# Editing an antibody Fv against the bacterial ribonuclease VapC

The starting design was an antibody Fv that lay across a mostly helical face of bacterial ribonuclease VapC.

Target sequence: MRVFIDTNLWAYRLDRREPDKSEFVGNWLRELALENEIVISTQVLIELRSVLTRKLKPALSWHDTRAALEALAEFEVVPANTSLVLDAHELSRARKLSWFDALIVEAAIRSGCERLYSEDLGHEQMIEELKVENPFISAE

Starting design: VH: QVQLVQSGAEVKKPGASVKVSCKAFGYTFTESDMHWVRQAPGQGLEWVGWIHLEDGKTNYAQKFQGRVTMTRDTSISTAYMELSRLRSDDTAVYYCARSDDSGILRGIMDYWGQGTMVTVSS VL: DIQMTQSPSSVSASVGDRVTIACRASQSILFELNWYQQRPGKAPQLLIYAVKTLESGVPSRFSGSGSGTDFTLTINSLQPEDFATYYCQQGLVFPYTFGGGTKLEIK

Here is the predicted structure of the unmutated complex.
Amino acid sequence: MRVFIDTNLWAYRLDRREPDKSEFVGNWLRELALENEIVISTQVLIELRSVLTRKLKPALSWHDTRAALEALAEFEVVPANTSLVLDAHELSRARKLSWFDALIVEAAIRSGCERLYSEDLGHEQMIEELKVENPFISAE
Amino acid sequence: QVQLVQSGAEVKKPGASVKVSCKAFGYTFTESDMHWVRQAPGQGLEWVGWIHLEDGKTNYAQKFQGRVTMTRDTSISTAYMELSRLRSDDTAVYYCARSDDSGILRGIMDYWGQGTMVTVSS
Amino acid sequence: DIQMTQSPSSVSASVGDRVTIACRASQSILFELNWYQQRPGKAPQLLIYAVKTLESGVPSRFSGSGSGTDFTLTINSLQPEDFATYYCQQGLVFPYTFGGGTKLEIK
């Protein structure tokens, strides 16, 4: 099936100061990739760059940040465009999502994903045909 | 200059144990992981295990589980690998290899020791 | 465990040639593939990490490509110092695993 992976899960994989979460995400990605197509969006790349350069301690170098973004760009990337922005605007009102969450959810819906993996969105929430799942809770 | 310096060559009989040391220079030892990788004569690279140098957590390849112990002494910036119940097919060069915590991923081994030849012969 | 398969196991080439080395993972390793160079009698050295990122000091004639399960190391305009054995390695999950190696020999 097609699955969408939100920014924070990628950030945990790349965060050397959270080795247990990074290891968990690595094993989880291995299992996910066996039978699923991974989708991300331009918004995920934009947010990840901010996390890697401003929130991680120590921050990743310019070269390693570029390496991470280039690597993730090999997945299917839903591009940001006017249509996505306008549809996310309607979705944020209809489902009471924050603006950045609405952009993520809209990208997942329009790319035909059945699951959106996120730590921050409501676990097991259904938005249209999209099921939101927090992999850290599912592993409990 | 990052450098990993390993202990000297060892000759052992089957059934014995060997303990190889790896001393780190030029960086903060506990801000890294250490891998151990071996190479039998004329053969490829084989991962033995890993140790997180801050807290001592380990992971070993299954074929070595129960025979290998990886430790460290942070006061002298030194990692150790001990292999027990040696067999002739344990004859190999044993390398330590660093993964710096400031790097993007644990599995990237950016600096290697010179290697320690361990010969197991009857 | 994730098996890493390299091909060819050896290759003979001349200075100035373009050489490609293939590495295949038994299941997806996403982008967590690294390449090492080992010159005769020496320890391995990191060459490329995260599929295509060159380690500091590695000449631009080296390049990496691929994703998922299929990866390639390319050496353009082969130089005498490039005659060595090359290993791919996955770093996604324990146990980390290496390819069987590709020995590059001078023709």
């Amino acid at each position: 099936m097609r699955v969408f992976i939100d920014t924070n899960l990628w950030a945990y994989r790349l965060d050397r100061r959270e080795p247990d979460k990074s290891e968990f995400v690595g094993n989880w990605l291995r299992e996910l990739a066996l039978e699923n197509e991974i989708v991300i969006s331009t918004q995920v790349l934009i947010e990840l760059r901010s996390v890697l350069t401003r929130k991680l301690k120590p921050a990743l170098s310019w070269h390693d940040t570029r390496a991470a973004l280039e690597a993730l760009a090999e997945f299917e990337v839903v591009p940001a465009n006017t249509s996505l922005v306008l549809d996310a605007h309607e979705l944020s009102r209809a489902r009471k999502l924050s603006w950045f969450d609405a952009l993520i959810v809209e990208a997942a819906i329009r790319s035909g994903c059945e699951r959106l993996y996120s730590e921050d969105l409501g676990h097991e929430q259904m938005i249209e045909e999209l099921k939101v799942e927090n992999p850290f809770i599912s592993a409990e | 200059q990052v450098q990993l310096v390993q202990s000297g060559a060892e000759v052992k009989k089957p059934g014995a144990s060997v303990k190889v040391s790896c001393k780190a220079f030029g960086y903060t030892f506990t801000e890294s992981d250490m891998h151990w990788v071996r190479q039998a004569p004329g053969q490829g690279l084989e991962w033995v295990g890993w140790i997180h140098l801050e807290d001592g957590k380990t992971n070993y390849a299954q074929k070595f589980q129960g025979r290998v112990t990886m430790t460290r002494d942070t006061s002298i910036s030194t990692a150790y690998m001990e292999l027990s119940r040696l067999r002739s097919d344990d004859t190999a060069v044993y390398y330590c290899a660093r993964s710096d915590d400031s790097g993007i991923l644990r599995g990237i081994m950016d600096y290697w020791g010179q290697g320690t030849m361990v010969t197991v012969s009857s | 465990d994730i098996q890493m398969t390299q091909s060819p196991s050896s290759v003979s080439a001349s200075v100035g040639d373009r050489v490609t080395i293939a590495c295949r993972a038994s299941q997806s390793i996403l982008f967590e593939l690294n390449w090492y160079q080992q010159r005769p009698g020496k320890a391995p050295q990191l060459l490329i990490y995260a599929v295509k990122t060159l380690e500091s000091g590695v000449p631009s004639r080296f390049s990496g490509s691929g994703s998922g399960t299929d990866f390639t190391l390319t050496i353009n305009s082969l130089q005498p110092e490039d005659f060595a054995t090359y290993y791919c390695q996955q770093g996604l999950v324990f146990p980390y695993t290496f390819g069987g190696g590709t020995k590059l020999e001078i023709k």

Numbering is sequential along each chain, and antibody residues are marked VH or VL. VH Asp33 and Asp101 formed salt bridges with target Arg16, while VH Ile104 and Leu105 in CDR-H3 rested against the helices. VL Leu30 and Phe31 covered a hydrophobic patch around target Phe75, and VL Glu32 and Lys52 paired with target Arg13 and Glu74, respectively. All structures and changes in binding were computed, not measured.

## Round 1

Aspartate in place of VH Arg106, leucine in place of VL Tyr49 and glutamate in place of VL Thr53 were predicted to impair binding severely. The original residues had hydrogen-bonded to the target's Pro19 backbone and Asp64, and packed against its Ala67. The variant could not be placed reliably. Losing those bonds while adding negative charge near target Asp64 may have contributed.

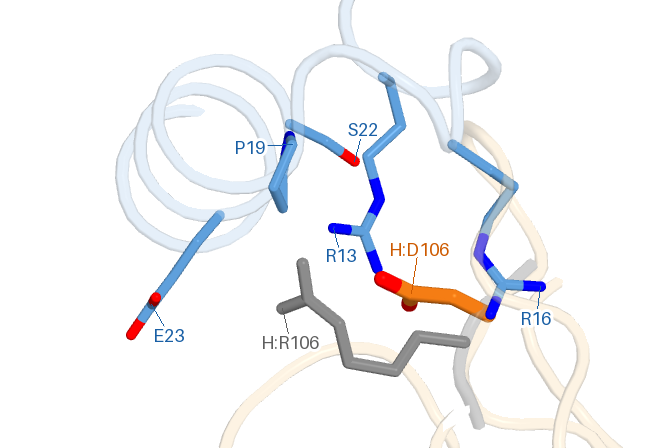
Aspartate in place of VH Arg106, overlaid on the baseline pose near target Arg16 and Pro19, with the old side chain gray, the new one orange and target residues blue. Each close-up shows one of several predicted models, with close polar atoms joined by dashes; some don't hold up in repeat predictions, and the text doesn't count them.

## Round 2

With proline in place of VH Ile104, the modelled interface deteriorated sharply. Isoleucine had lain against target Asp64 and Ala67. Proline restricts the backbone and may have been incompatible with this version of CDR-H3, although no dependable binding geometry emerged to show it.

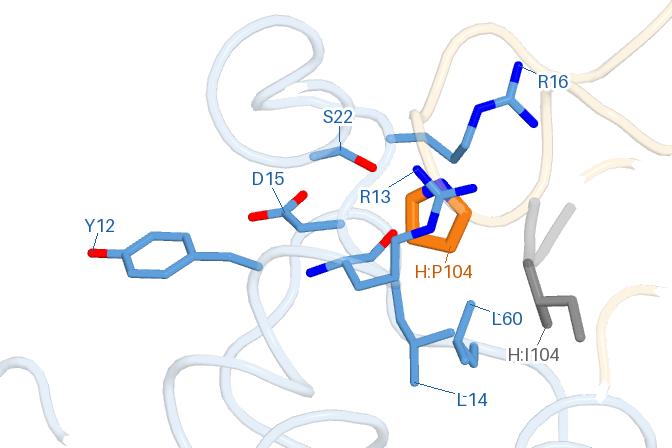
Proline in place of VH Ile104, superimposed on the baseline pose beside target Leu14, Arg16 and Leu60.

## Round 3

Histidine in place of VH Gly103, arginine in place of VL Tyr49 and glutamine in place of VL Gly91 were expected to reduce affinity. Arginine turned a hydrogen bond with target Asp64 into a salt bridge, glutamine kept the backbone bond to target Arg13, and histidine only grazed the surface. VH Arg106, however, lost its hydrogen bond to target Pro19. The new charge pair apparently did not offset the cost of the combined edits.

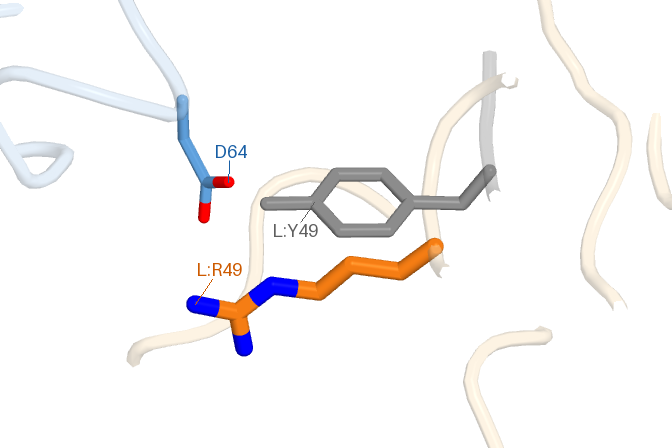
Arginine in place of VL Tyr49, with target Asp64.

## Round 4

Tyrosine in place of both VH Ile104 and VL Lys52, with valine in place of VH Arg106, was predicted to diminish binding greatly. The edits removed the lysine that paired with target Glu74 and the arginine that held target Pro19. The variant's orientation was uncertain, so no single cause could be identified.

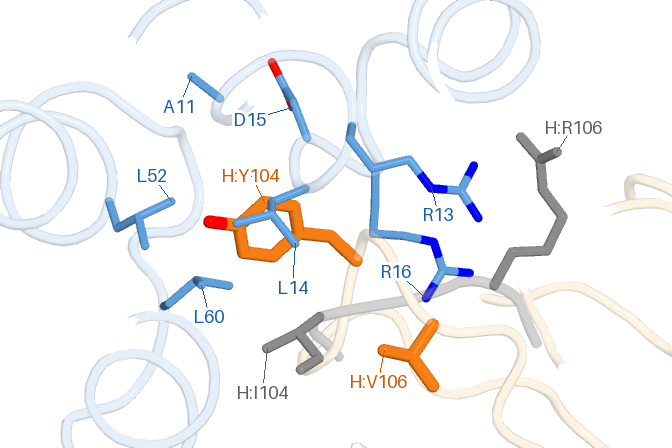
Tyrosine and valine in place of VH Ile104 and Arg106, overlaid on the baseline pose near target Arg13, Leu14 and Arg16.

## Round 5

Phenylalanine in place of VH Leu105, aspartate in place of VL Leu92 and glutamate in place of VL Val93 were expected to reduce affinity substantially. VH Leu105 had contacted target Leu14, and the VL pair had covered target Gly26, Asn27 and Arg30. No trustworthy complex was obtained. Burying carboxylates may have been costly even beside an arginine.

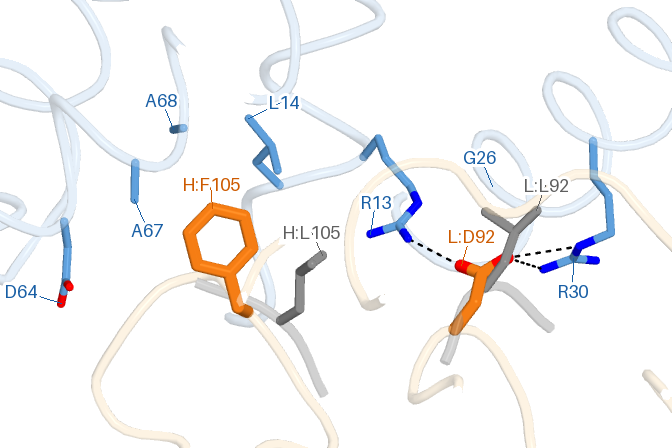
Phenylalanine in place of VH Leu105 and aspartate in place of VL Leu92, with target Leu14, Gly26 and Arg30.

## Round 6

Proline in place of VL Thr53 was predicted to impair binding markedly. Threonine had rested on target Ala67, and the variant had no well-defined placement. Proline lacks a backbone amide hydrogen and may have distorted CDR-L2, which also carried the lysine facing target Glu74.

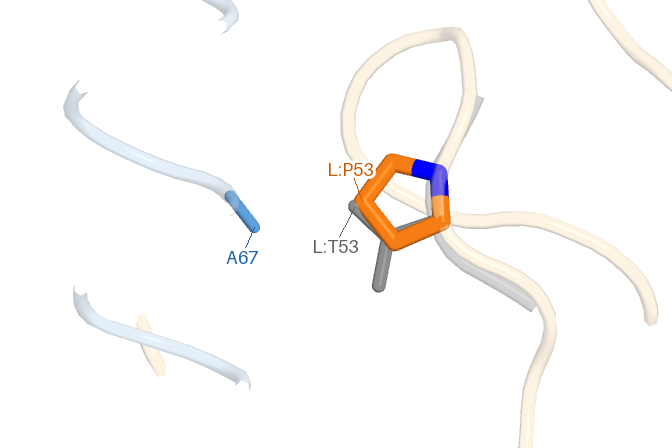
Proline in place of VL Thr53, beside target Ala67.

## Round 7

Proline in place of VH Arg106 was predicted to boost binding. Arginine's contacts with target Pro19 gave way to packing against target Arg13 and Arg16. VH His52 now covered target Pro19, and VH Leu105 reached target Arg13. A compact, uncharged ring plausibly suited the space beside these arginines and may have steadied the loop. This variant became the baseline.

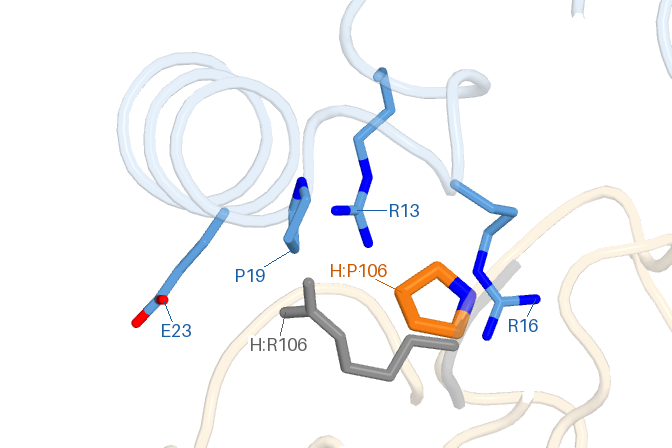
Proline in place of VH Arg106, with target Arg13, Arg16 and Pro19.

## Round 8

With tyrosine in place of VH Asp101, proline in place of VH Ile104 and phenylalanine in place of VH Leu105, the modelled interface improved. Tyrosine traded a salt bridge to target Arg16 for a backbone hydrogen bond and packing across target Arg16, Arg17 and Pro58. Proline met target Asp64 and Ala68, while phenylalanine extended from target Leu14 to Ala68 and Ala71. VH Glu31 gained a salt bridge to target Arg17, although VH Asp33 and Lys57 lost theirs to target Arg16 and Glu23.

Broader packing probably outweighed these losses, and all three edits were carried forward. The same proline had fared badly alone in round 2, suggesting that its effect depended on its neighbours.

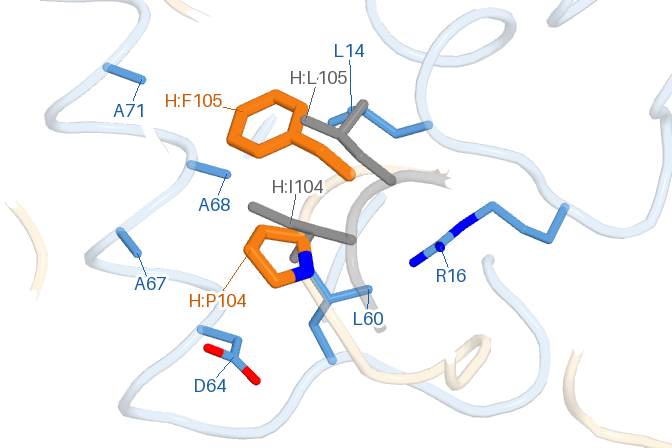
Proline and phenylalanine in place of VH Ile104 and Leu105, with target Leu14, Asp64, Ala68 and Ala71.

## Round 9

Aspartate in place of VH Glu54, histidine in place of VL Tyr49 and serine in place of VL Val93 were expected to reduce affinity greatly. Aspartate preserved the salt bridge to target Arg17, but histidine lost the hydrogen bond to target Asp64. Serine exchanged packing against target Asn27 and Arg30 for a hydrogen bond to the latter. Bonds around target Arg16 were also rearranged. The lost VL contacts offered a plausible, unproven explanation.

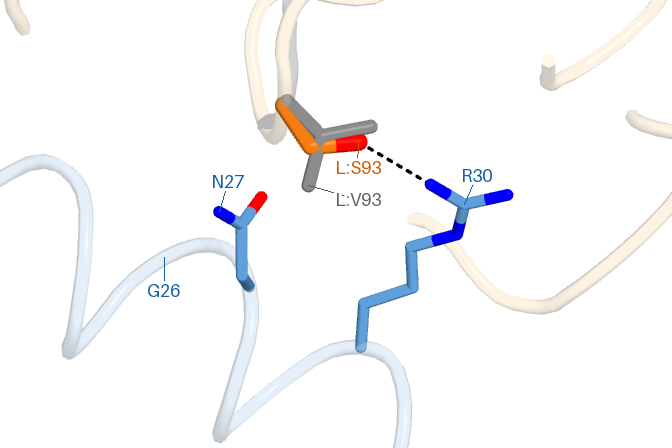
Serine in place of VL Val93, with target Gly26, Asn27 and Arg30.

## Round 10

Asparagine in place of VH Glu31, glycine in place of VH Ser99 and lysine in place of VH Gly103 were expected to enhance affinity. Lysine formed a salt bridge with target Asp64. Its position lost a backbone bond to target Arg16, but the new glycine supplied one. Asparagine held target Arg17 by a hydrogen bond instead of a salt bridge. VH Thr30 also bonded to that arginine, and VH Asp33 paired again with target Arg16. The gain may have come from this wider polar network, and the edits entered the baseline together.

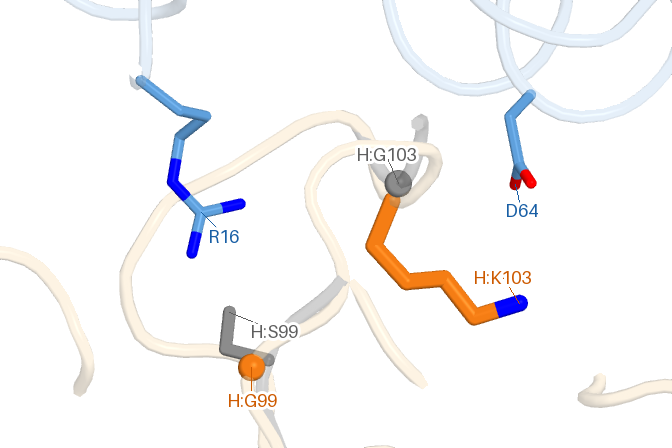
Glycine and lysine in place of VH Ser99 and Gly103, with target Arg16 and Asp64.

## Round 11

Glutamate in place of VH Tyr101, valine in place of VH Pro104 and leucine in place of VH Pro106 made the modelled interface deteriorate badly. Glutamate no longer covered target Arg17, which also lost its bonds to VH Thr30 and Asn31. Valine remained engaged, but leucine lacked proline's contact with target Arg13. Removing the aromatic ring and both prolines may have loosened the loop's fit.

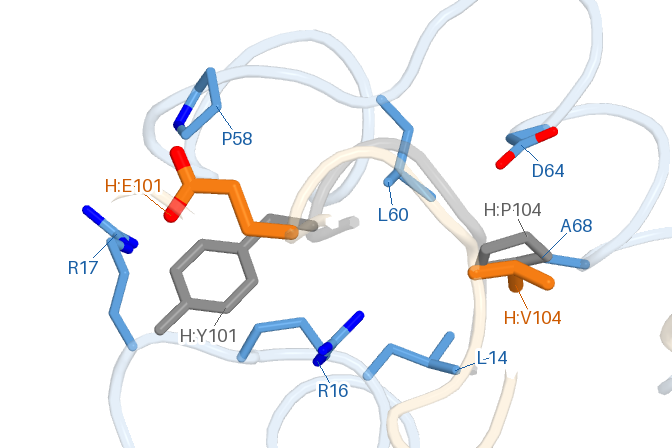
Glutamate and valine in place of VH Tyr101 and Pro104, with target Arg16, Arg17, Pro58 and Asp64.

## Round 12

Leucine in place of VH Ser102, with tryptophan in place of both VL Leu30 and Ala50, was predicted to diminish binding sharply. Each larger side chain nevertheless added contacts. VL Trp50 reached target Leu14, Ala68 and Ala71, while VH Pro104 lost target Ala68 and VH Phe105 lost target Ala71. This suggested competition with CDR-H3 for the same surface.

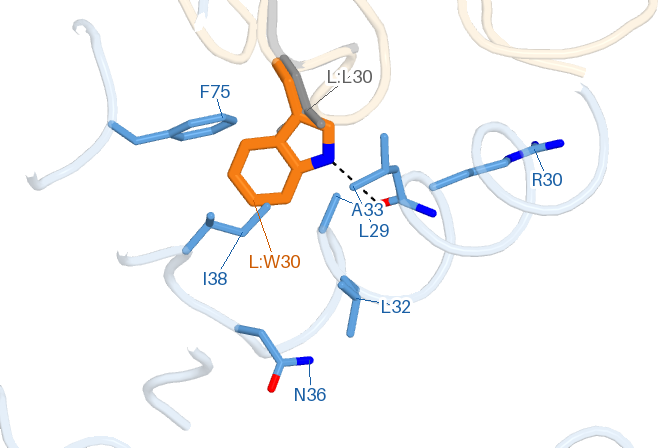
Tryptophan in place of VL Leu30, with target Leu29, Ala33, Ile38 and Phe75.

## Round 13

Tyrosine in place of both VH Gly99 and Phe105, with lysine in place of VL Phe94, was predicted to impair binding heavily. Lysine gained a salt bridge to target Glu23, but VH positions 99 and 100 lost their backbone bonds to target Arg16. VH Tyr105 gave up the packing across target Leu14, Ala68, Ala71 and Leu72, perhaps because its hydroxyl suited that nonpolar patch poorly.

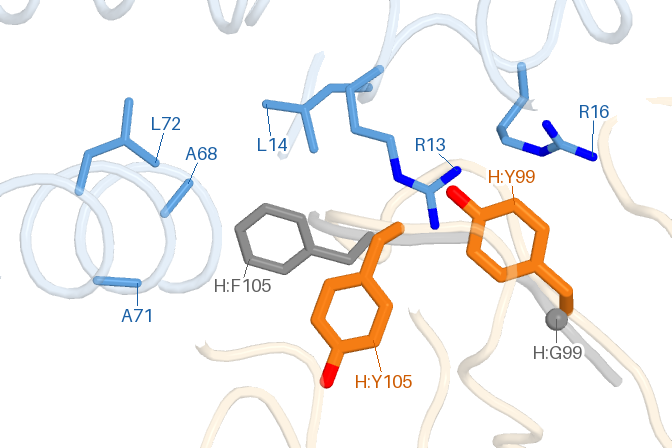
Tyrosines in place of VH Gly99 and Phe105, with target Leu14, Arg16, Ala71 and Leu72.

## Round 14

Arginine in place of VL Ser28 left predicted binding essentially unchanged. Serine had only brushed target Ala33, whereas arginine packed against it and hydrogen-bonded to the backbones of target Ala33 and Asn36. The contacts did not explain the absence of a gain, and the edit was not retained.

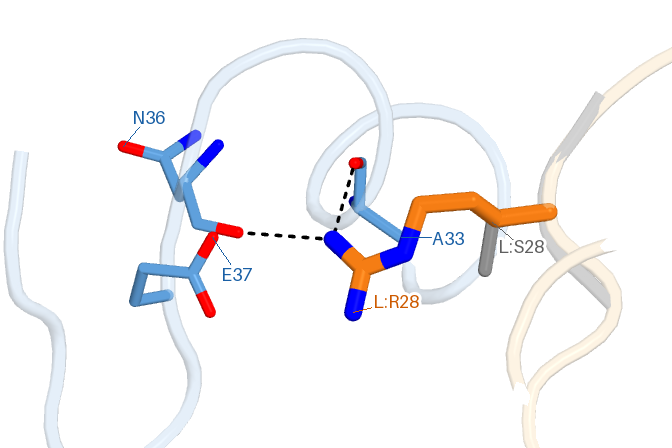
Arginine in place of VL Ser28, with target Ala33, Asn36 and Glu37.

## The resulting design and the target's preferences

The best design combined the edits of rounds 7, 8 and 10, all in VH. Its interface was modelled with confidence, and it was predicted to bind far better than the starting Fv.

Final design: VH: QVQLVQSGAEVKKPGASVKVSCKAFGYTFTNSDMHWVRQAPGQGLEWVGWIHLEDGKTNYAQKFQGRVTMTRDTSISTAYMELSRLRSDDTAVYYCARGDYSKPFPGIMDYWGQGTMVTVSS VL: DIQMTQSPSSVSASVGDRVTIACRASQSILFELNWYQQRPGKAPQLLIYAVKTLESGVPSRFSGSGSGTDFTLTINSLQPEDFATYYCQQGLVFPYTFGGGTKLEIK

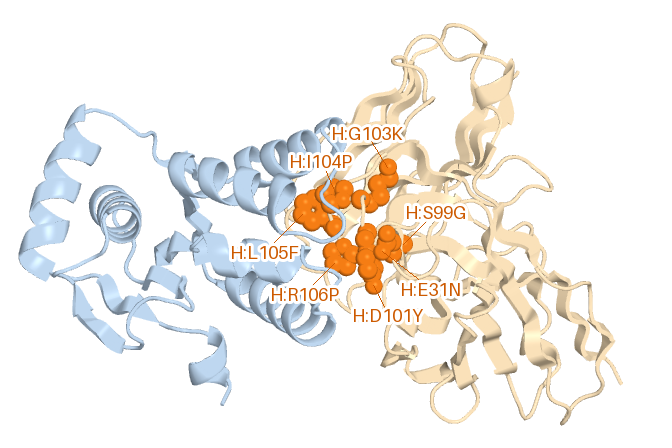
The final complex, with the target pale blue, the antibody pale orange and side chains differing from the start as orange spheres.

The predictions favored a CDR-H3 built around rings: VH Tyr101 across target Arg16, Arg17 and Pro58, and VH Phe105 on the nonpolar patch around target Leu14, flanked by VH Pro104 and Pro106. Only VH Pro106 showed a benefit in isolation. Polar partners completed the fit, with VH Asn31 and Glu54 at target Arg17, VH Asp33 and the VH Gly99 backbone at target Arg16, and VH Lys103 and VL Tyr49 at target Asp64.

The favored designs also kept hydrophobic VL Leu30, Phe31, Leu92 and Val93 against the helices, along with the salt bridges of VL Glu32 and Lys52. The predictions argued against proline at VL 53, or at VH 104 in the otherwise unedited loop. Less directly, combined edits cautioned against polar residues at VL 92 and 93, replacing VL Tyr49, bulk at VL 50 or VH 99, and a hydroxyl at VH 105. Added contacts alone did not ensure better predicted binding, particularly when existing ones were displaced.